# Fitting a minibinder to the helices of an SPX domain-containing protein

The site on this SPX domain-containing protein from Thalictroideae poses a problem of mixed chemistry. Its helices present a long strip of aliphatic, methionine and aromatic side chains, interspersed with arginines and lysines. A binder has to cover the nonpolar surface while accommodating those charges.

Target sequence: MEENDGSMFLVMELVSEYLNQPYNDLLEELRRYRSEFHELCEERRSDVNKLVDQRRRFEEEGVIPSVDLNKALDSLSHQIQEDYNRIDASITSKILEMKEIYLLQYRILMTRRIALMKSMRTSIKDELIGKKAVYYAYMWYAFVYVCVLVALYFK

The starting design is a 67-residue minibinder with two helices joined by an acidic loop.

Starting sequence: DDLEEIIEEFLEKDFEILAEALEAIVNSDDDDDDKITATTLSKSTSPVDELFEKIYKNLRKKLLSDL

This is the structural model for those sequences.
Amino acid sequence: MEENDGSMFLVMELVSEYLNQPYNDLLEELRRYRSEFHELCEERRSDVNKLVDQRRRFEEEGVIPSVDLNKALDSLSHQIQEDYNRIDASITSKILEMKEIYLLQYRILMTRRIALMKSMRTSIKDELIGKKAVYYAYMWYAFVYVCVLVALYFK
Amino acid sequence: DDLEEIIEEFLEKDFEILAEALEAIVNSDDDDDDKITATTLSKSTSPVDELFEKIYKNLRKKLLSDL
């Protein structure tokens, strides 16, 4: 049991190590998308800062906002909300795109891993059978030894 | 980095799927191999869905925290 687990673990590490490229490709793609995402977020922050600066300038001048200014501020707030909604939709679309590509790559990887495991099946089975054969040989030898001792005792 | 942790969690699930596949291959003959392949690929869909759901939540959370 424990010996079988150890051998299977070593085979698992070899299979995983040799066919690990799609995980590295995914990580690189995610880092690239994070950079693009960061640029989008900085644009939104700039839009917000412009709104805050505009209100501060009016407050500093002591000007009471007119109806037209209030409409402009409401319009800018609505535009910012629309921009957030568009960015959120863009994130959803990009993640679905990346998922489709990665799932295809992952299925190819898994198929290759299984093919490698199949090619190693005989070697793995032979190692396991060899360990079992050694165990059964020891049990048989111990049994024969006990039988000899019993025969000598009753003689 | 939260993103690295999300990928590490997925890799743990991937390793578990591989362990189950290897056990099945060792305990079977050639006729079962196509079934084992189909079963293993079917089992891997849910962890991939979870991976990208966590990636989506992580990226969306960073958008909201910037404002």
């Amino acid at each position: 049991m424990e010996e079988n687990d150890g051998s299977m673990f070593l085979v698992m590490e070899l299979v995983s190590e040799y066919l690990n490229q799609p995980y590295n490709d995914l990580l690189e793609e995610l880092r690239r998308y994070r950079s693009e995402f960061h640029e989008l977020c900085e644009e939104r922050r700039s839009d917000v800062n412009k709104l805050v600066d505009q209100r501060r300038r009016f407050e500093e001048e002591g000007v009471i906002p007119s109806v037209d200014l209030n409409k402009a501020l409401d319009s800018l707030s609505h535009q910012i909300q629309e921009d957030y909604n568009r960015i959120d939709a863009s994130i959803t679309s990009k993640i679905l795109e990346m998922k489709e590509i990665y799932l295809l790559q992952y299925r190819i990887l898994m198929t290759r891993r299984i093919a490698l495991m199949k090619s190693m099946r005989t070697s793995i089975k032979d190692e396991l059978i060899g360990k079992k054969a050694v165990y059964y040989a020891y049990m048989w030898y111990a049994f024969v030894y006990v039988c000899v001792l019993v025969a000598l005792y009753f003689k | 980095d939260d993103l690295e942790e999300i990928i590490e969690e997925f890799l743990e699930k991937d390793f578990e799927i591989l362990a189950e596949a290897l056990e099945a291959i060792v305990n079977s003959d050639d006729d079962d191999d196509d079934k084992i392949t189909a079963t293993t690929l079917s089992k891997s869909t849910s962890p991939v869905d979870e991976l990208f759901e966590k990636i989506y939540k992580n990226l969306r959370k960073k958008l909201l925290s910037d404002l």

All structures and binding effects here are computed, and only experiments could confirm them. Each round makes substitutions in the binder and compares the result with the working design, the best one so far.

## Round 1: I7Q/L67Q

Binder I7, in helix 1, rests against target L27, while the C-terminal L67 touches target Y84. Changing both to glutamine is strongly disfavored by the calculation, and the starting design stays. The variant has no reliable placement on the target. Losing nonpolar contact at both ends of the chain may be responsible, but neither substitution can be blamed individually.

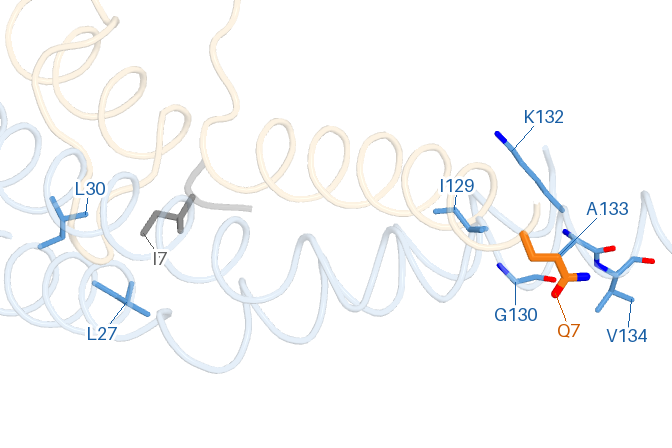
I7Q overlaid on the earlier pose near target L27 and L30, with the old side chain gray, the new one orange and target residues blue. Dashes in these pictures mark polar contacts in a single prediction; a bond that most other predictions lack is treated as absent in the text.

## Round 2: L18Q/L63D

In helix 1, L18 contacts target M12, M110, R113 and M117. In helix 2, L63 sits among target F37, Y84, I87 and I91. The pair is predicted to be neutral and is not kept. Q18 retains target M110 and R113, D63 retains F37 and I91, and binder I25 gains target I114. The remaining contacts apparently suffice despite the added polarity.

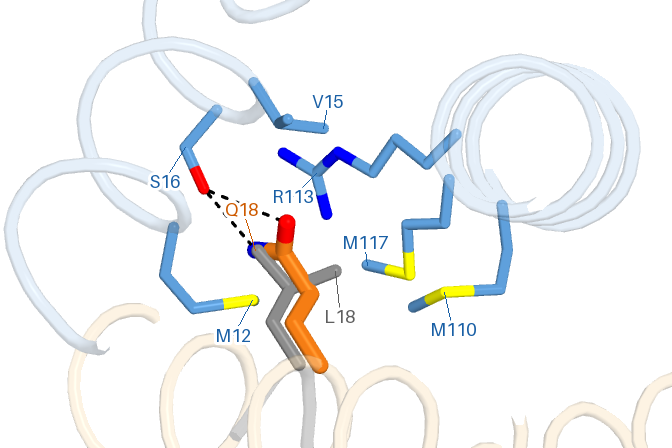
L18Q with target M12, M110, R113 and M117.

## Round 3: L3R/F10Q

Both positions lie in helix 1, where L3 meets target L30 and F10 lies against target Y102 and Y106. The predicted effect is strongly negative, and the variant is dropped. No dependable binding arrangement emerges. Removing a ring from the tyrosine pair could explain this, as could placing an arginine near target R34.

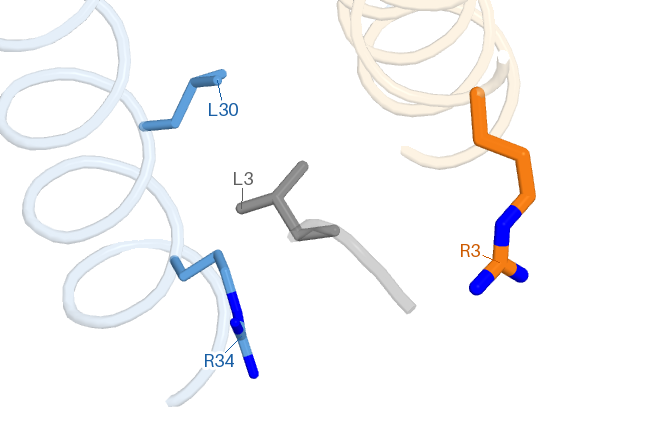
L3R overlaid on the earlier pose beside target L30 and R34.

## Round 4: V48M/Y56L

On helix 2, V48 touches target Y102, L103 and Y106, while Y56 hydrogen-bonds to target D88 and covers I91, T92 and I95. The substitutions are predicted to be deleterious and are set aside. M48 loses target Y102, as does binder F10, and L56 keeps only target I91 and I95. Leucine's lack of a hydroxyl may matter, and the longer methionine may fit poorly between the tyrosines.

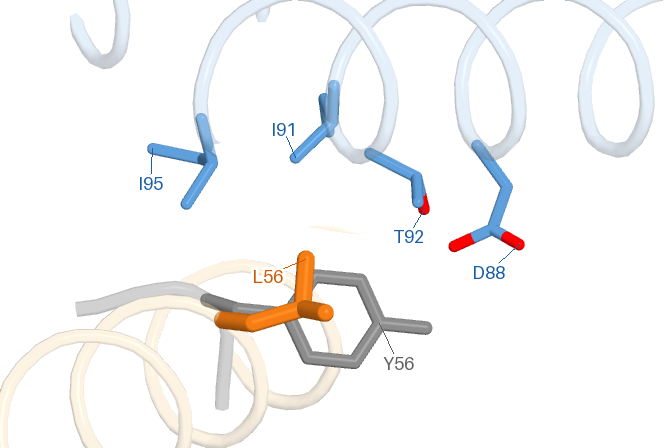
Y56L with target D88, I91, T92 and I95.

## Round 5: D33P/F52E

Early in helix 2, D33 touches target K118 and forms a salt bridge with R121. Farther along, F52 nestles among target L26, I95, M98, K99 and Y102. This pair is disfavored by the calculation and discarded. E52 pairs with target K99 and touches L103 but abandons the ring's other partners, while P33 loses its salt bridge. A new ion pair probably cannot repay so much nonpolar packing, though the proline may also contribute.

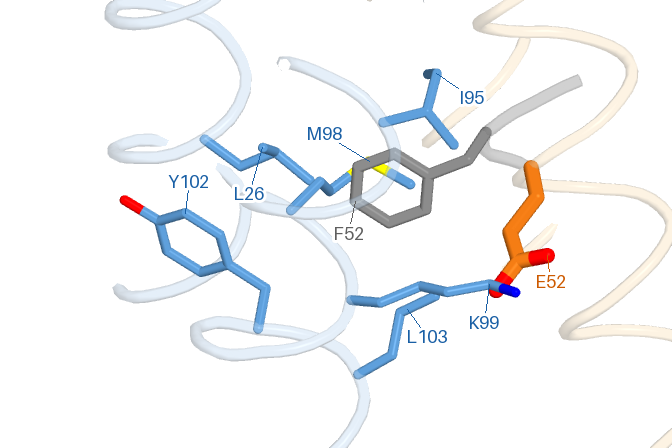
F52E among target L26, I95, M98, K99, Y102 and L103.

## Round 6: V48A/K62R

Binder V48 contacts target Y102, L103 and Y106, and K62, late in helix 2, lies near the like charge of target R34. The predicted effect is negative, so neither change is kept. A48 reaches only target Y106, and R62 presses against R34 with the charge conflict unresolved. Binder L18 and L22 also lose target M12. Together with round 4, this suggests that valine's size suits position 48, although neither round isolates it.

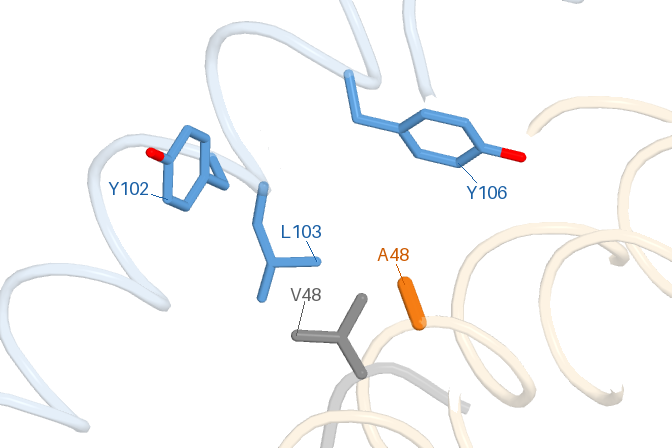
V48A facing target Y102, L103 and Y106.

## Round 7: I7Q/A19M

In helix 1, I7 leans on target L27, and A19 only grazes target M12. The combination is favored by the calculation and becomes the working design.

Q7 hydrogen-bonds to target N20 and lies against Y23, whereas M19 has no lasting target contact. Binder L3 gains a backbone hydrogen bond to target Y23, and binder L51 gains target Y23 and Y102. In exchange, L3 leaves target L30, and the salt bridges from binder D1 to target R34 and binder E4 to target R31 disappear. Helix 1 seems to settle differently, giving the glutamine amide a polar partner. Since I7Q also appears in round 1, the accompanying substitution evidently matters.

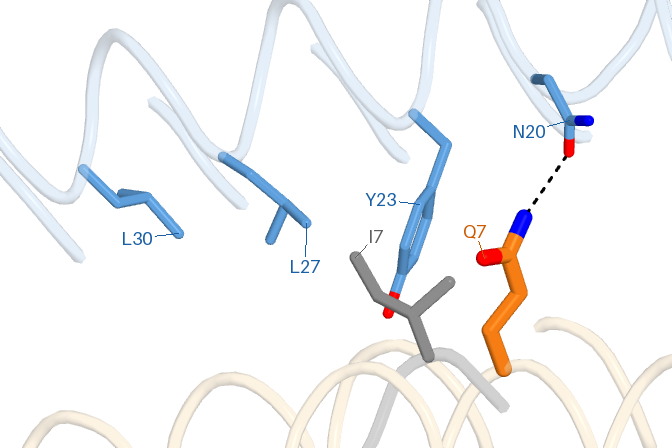
I7Q with target N20, Y23, L27 and L30.

## Round 8: D29K/D30A

In the connecting loop, D29 brushes target R121 and D30 forms a salt bridge with it. Replacing both is predicted to be highly deleterious, and the working design stands. The variant cannot be placed with confidence. Removing two negative charges and adding a positive one likely spoils the loop's match to this basic region.

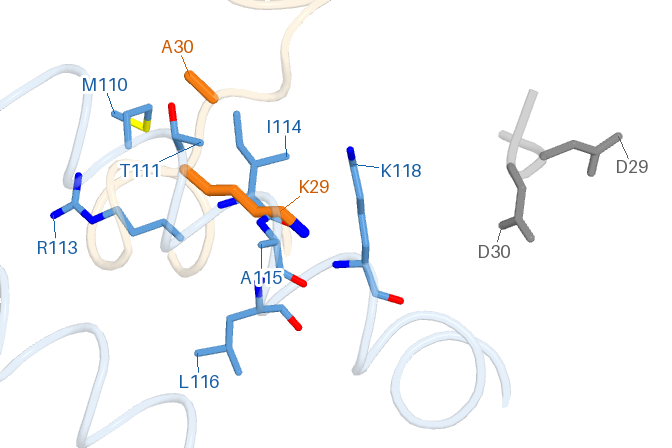
D29K/D30A overlaid on the earlier pose, with target M110, R113, I114 and K118.

## Round 9: D14E/K62M

Binder D14, midway along helix 1, hydrogen-bonds to target Y106 and forms a salt bridge with R113. Binder K62 lies against target R34. The pair is heavily disfavored by the calculation and is not retained. E14 keeps the hydrogen bond and reaches target L19 but loses the salt bridge, while binder F10 and V48 both leave target Y106. M62 still touches target R34, now without repulsion. Glutamate's extra methylene plausibly disturbs the packing around Y106, though a cost from M62 cannot be excluded.

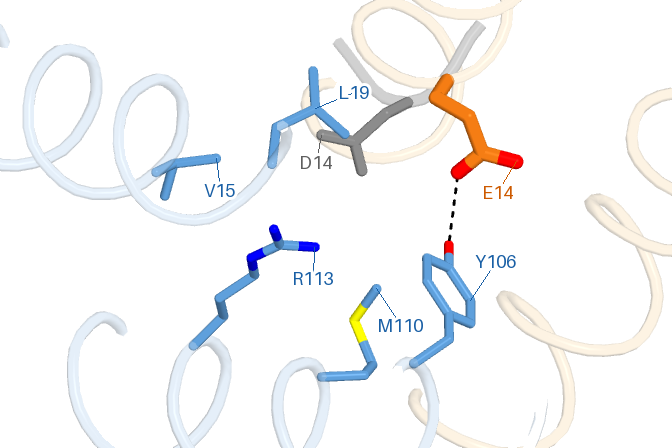
D14E with target V15, L19, Y106 and R113.

## Round 10: D1H/L59G

The N-terminal D1 now pairs with target R31, and L59, in helix 2, contacts target L30, R34 and I91. The predicted effect is large and negative, so both are left as they were. No trustworthy complex is obtained. Glycine removes a packing side chain and tends to destabilize helices, making it a plausible cause alongside the lost terminal acid.

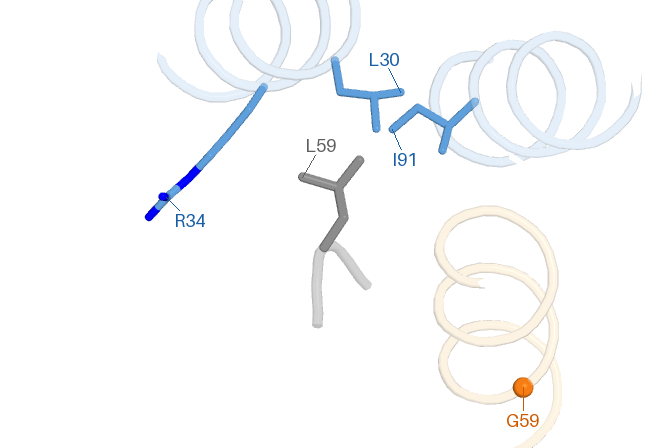
L59G overlaid on the earlier pose near target L30, R34 and I91.

## Round 11: E53S/L59M

On helix 2, E53 has no persistent target partner, while L59 touches target L30, R34 and I91. These substitutions are predicted to be beneficial, and both join the working design. S53 likewise has no steady contact, and M59 keeps target L30 and I91 but leaves R34. Binder I55 gains target I95 as binder Y56 loses I91. Flexible methionine may let the helix seat better, but these small shifts do not clearly explain the gain or assign it to either substitution.

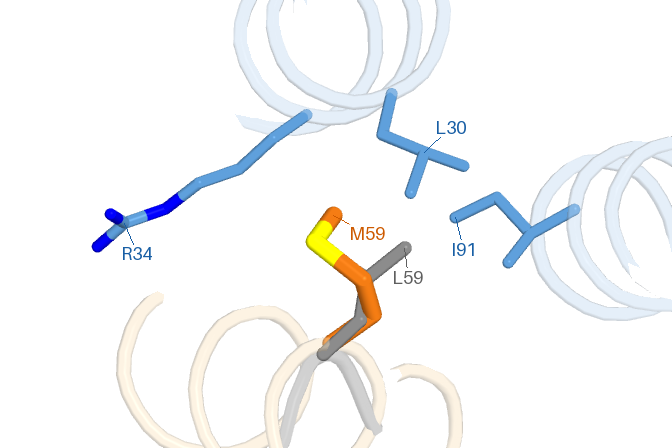
L59M with target L30, R34 and I91.

## Round 12: F15L/L18H

In helix 1, F15 covers target M12, and L18 now meets target V11, R113 and M117. The predicted effect is neutral, and the working design is unchanged. L15 merely skims target Y145, H18 keeps target R113 and M117, and binder S44 gains a hydrogen bond to target R107. As in round 2, position 18 seems to accept a polar side chain.

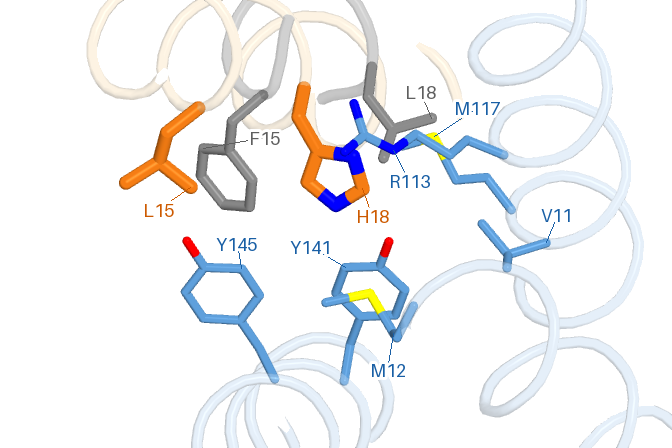
F15L/L18H with target V11, M12, R113, M117 and Y145.

## Round 13: I55S/K62Q

Binder I55 spans target Y23 and I95 from helix 2, and K62 sits against target R34. This variant is strongly disfavored by the calculation and is dropped. Its position on the target is uncertain. A small, polar serine probably leaves a gap between two target helices, although the glutamine's share is unknown.

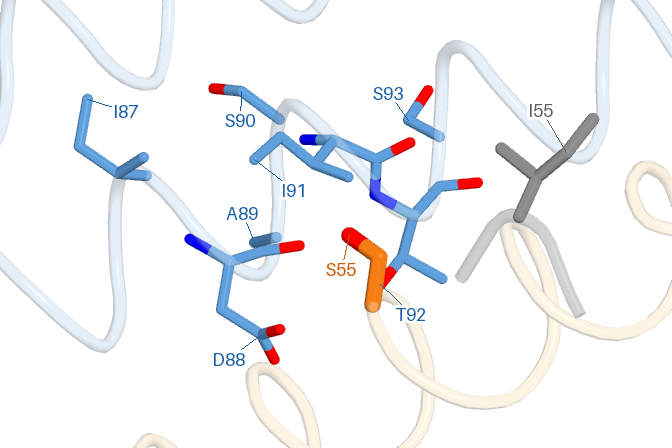
I55S overlaid on the earlier pose, with target I87, D88, I91 and T92.

## Round 14: L41F/D49E

In helix 2, L41 rests on target R107 and M110, and D49 forms a salt bridge with target K99. The pair is predicted to be neutral and is not adopted. F41 and E49 keep the same partners, suggesting that both sites have room for a larger side chain of similar chemistry.

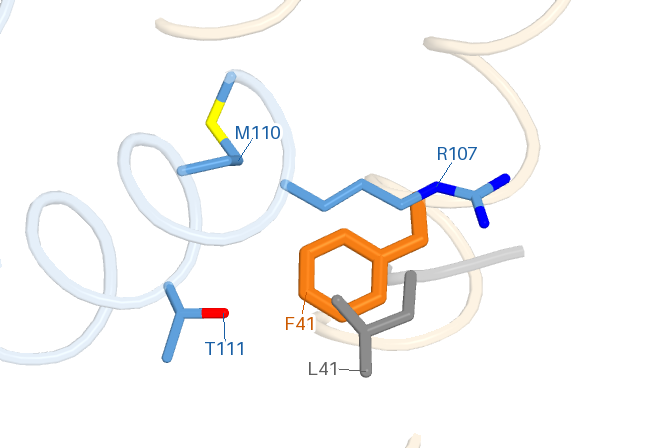
L41F beside target R107, M110 and T111.

## Round 15: D29P/L63F

Loop residue D29 has only glancing contact with target R121, whereas binder L63 fits among target R34, F37, Y84, I87 and I91. The predicted effect is negative, and the variant is set aside. P29 has no steady contact, and F63 trades target Y84 for Y33. Binder Y56 loses its hydrogen bond to target D88, which pairs with binder R60 instead, and binder I55 and M59 lose target I95 and I91, respectively. The bulky ring may displace helix 2, though proline could also alter the loop.

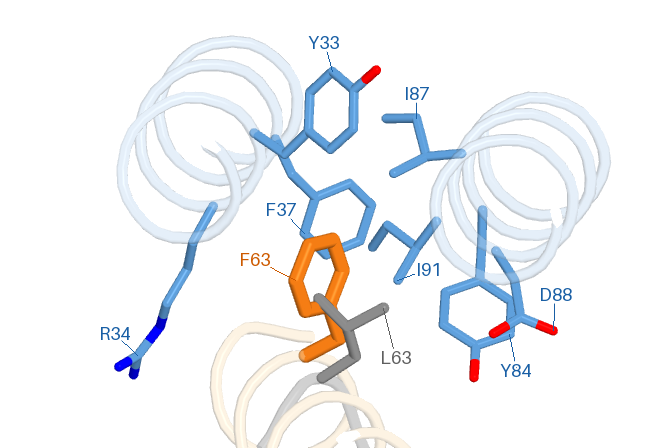
L63F among target Y33, R34, F37, Y84, I87 and I91.

## Round 16: D34Q/L64E

At opposite ends of helix 2, D34 lacks a stable target contact and L64 touches target Y84. The predicted effect is neutral, and neither substitution is carried forward. Q34 remains unengaged, while E64 keeps contact with target Y84 and adds a hydrogen bond to it. The cost of stripping water from the carboxylate may offset that bond.

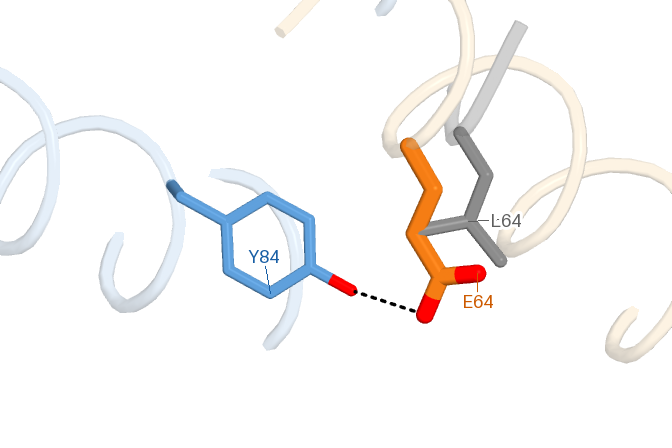
L64E beside target Y84.

## The final design: I7Q/A19M/E53S/L59M

The best design combines the substitutions of rounds 7 and 11. It is strongly favored by the calculation over the start, and its interface is predicted with confidence.

Final sequence: DDLEEIQEEFLEKDFEILMEALEAIVNSDDDDDDKITATTLSKSTSPVDELFSKIYKNMRKKLLSDL

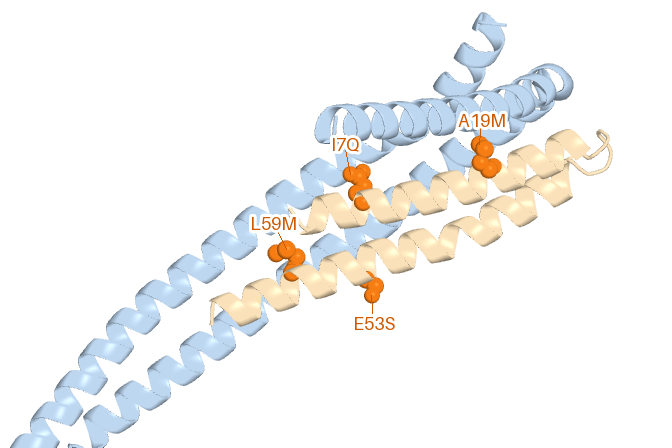
The final complex, with the target pale blue, the binder pale orange and the side chains of I7Q/A19M/E53S/L59M as orange spheres.

## What this target wants from a binder

The predictions favor a continuous nonpolar face. Binder F10 and V48 supply a ring and a compact branched side chain for target Y102 and Y106. Binder F52 fills the patch around target I95 and M98, and I55, M59 and L63 continue the strip with medium-sized hydrophobic groups. Because every round pairs two substitutions, these individual preferences remain inferences.

Around that face, the predictions favor matched polar groups on the binder: aspartate at 14 for target Y106 and R113, tyrosine at 56 for target D88, and acids at 30, 33 and 49 for target R121, K118 and K99. Glutamine at 7, facing target N20, is favored in company with A19M. Binder positions 15, 18, 34, 41 and 64 appear more forgiving, and 63 tolerates aspartate in one pairing.

The calculations argue against shrinking the side chains at binder positions 10, 48, 52, 55 and 59 or making them polar, adding bulk at 48 or 63, lengthening D14, and stripping the loop of its acids. Even the apparent charge conflict between binder K62 and target R34 deserves caution, since every variant replacing that lysine is predicted to be deleterious.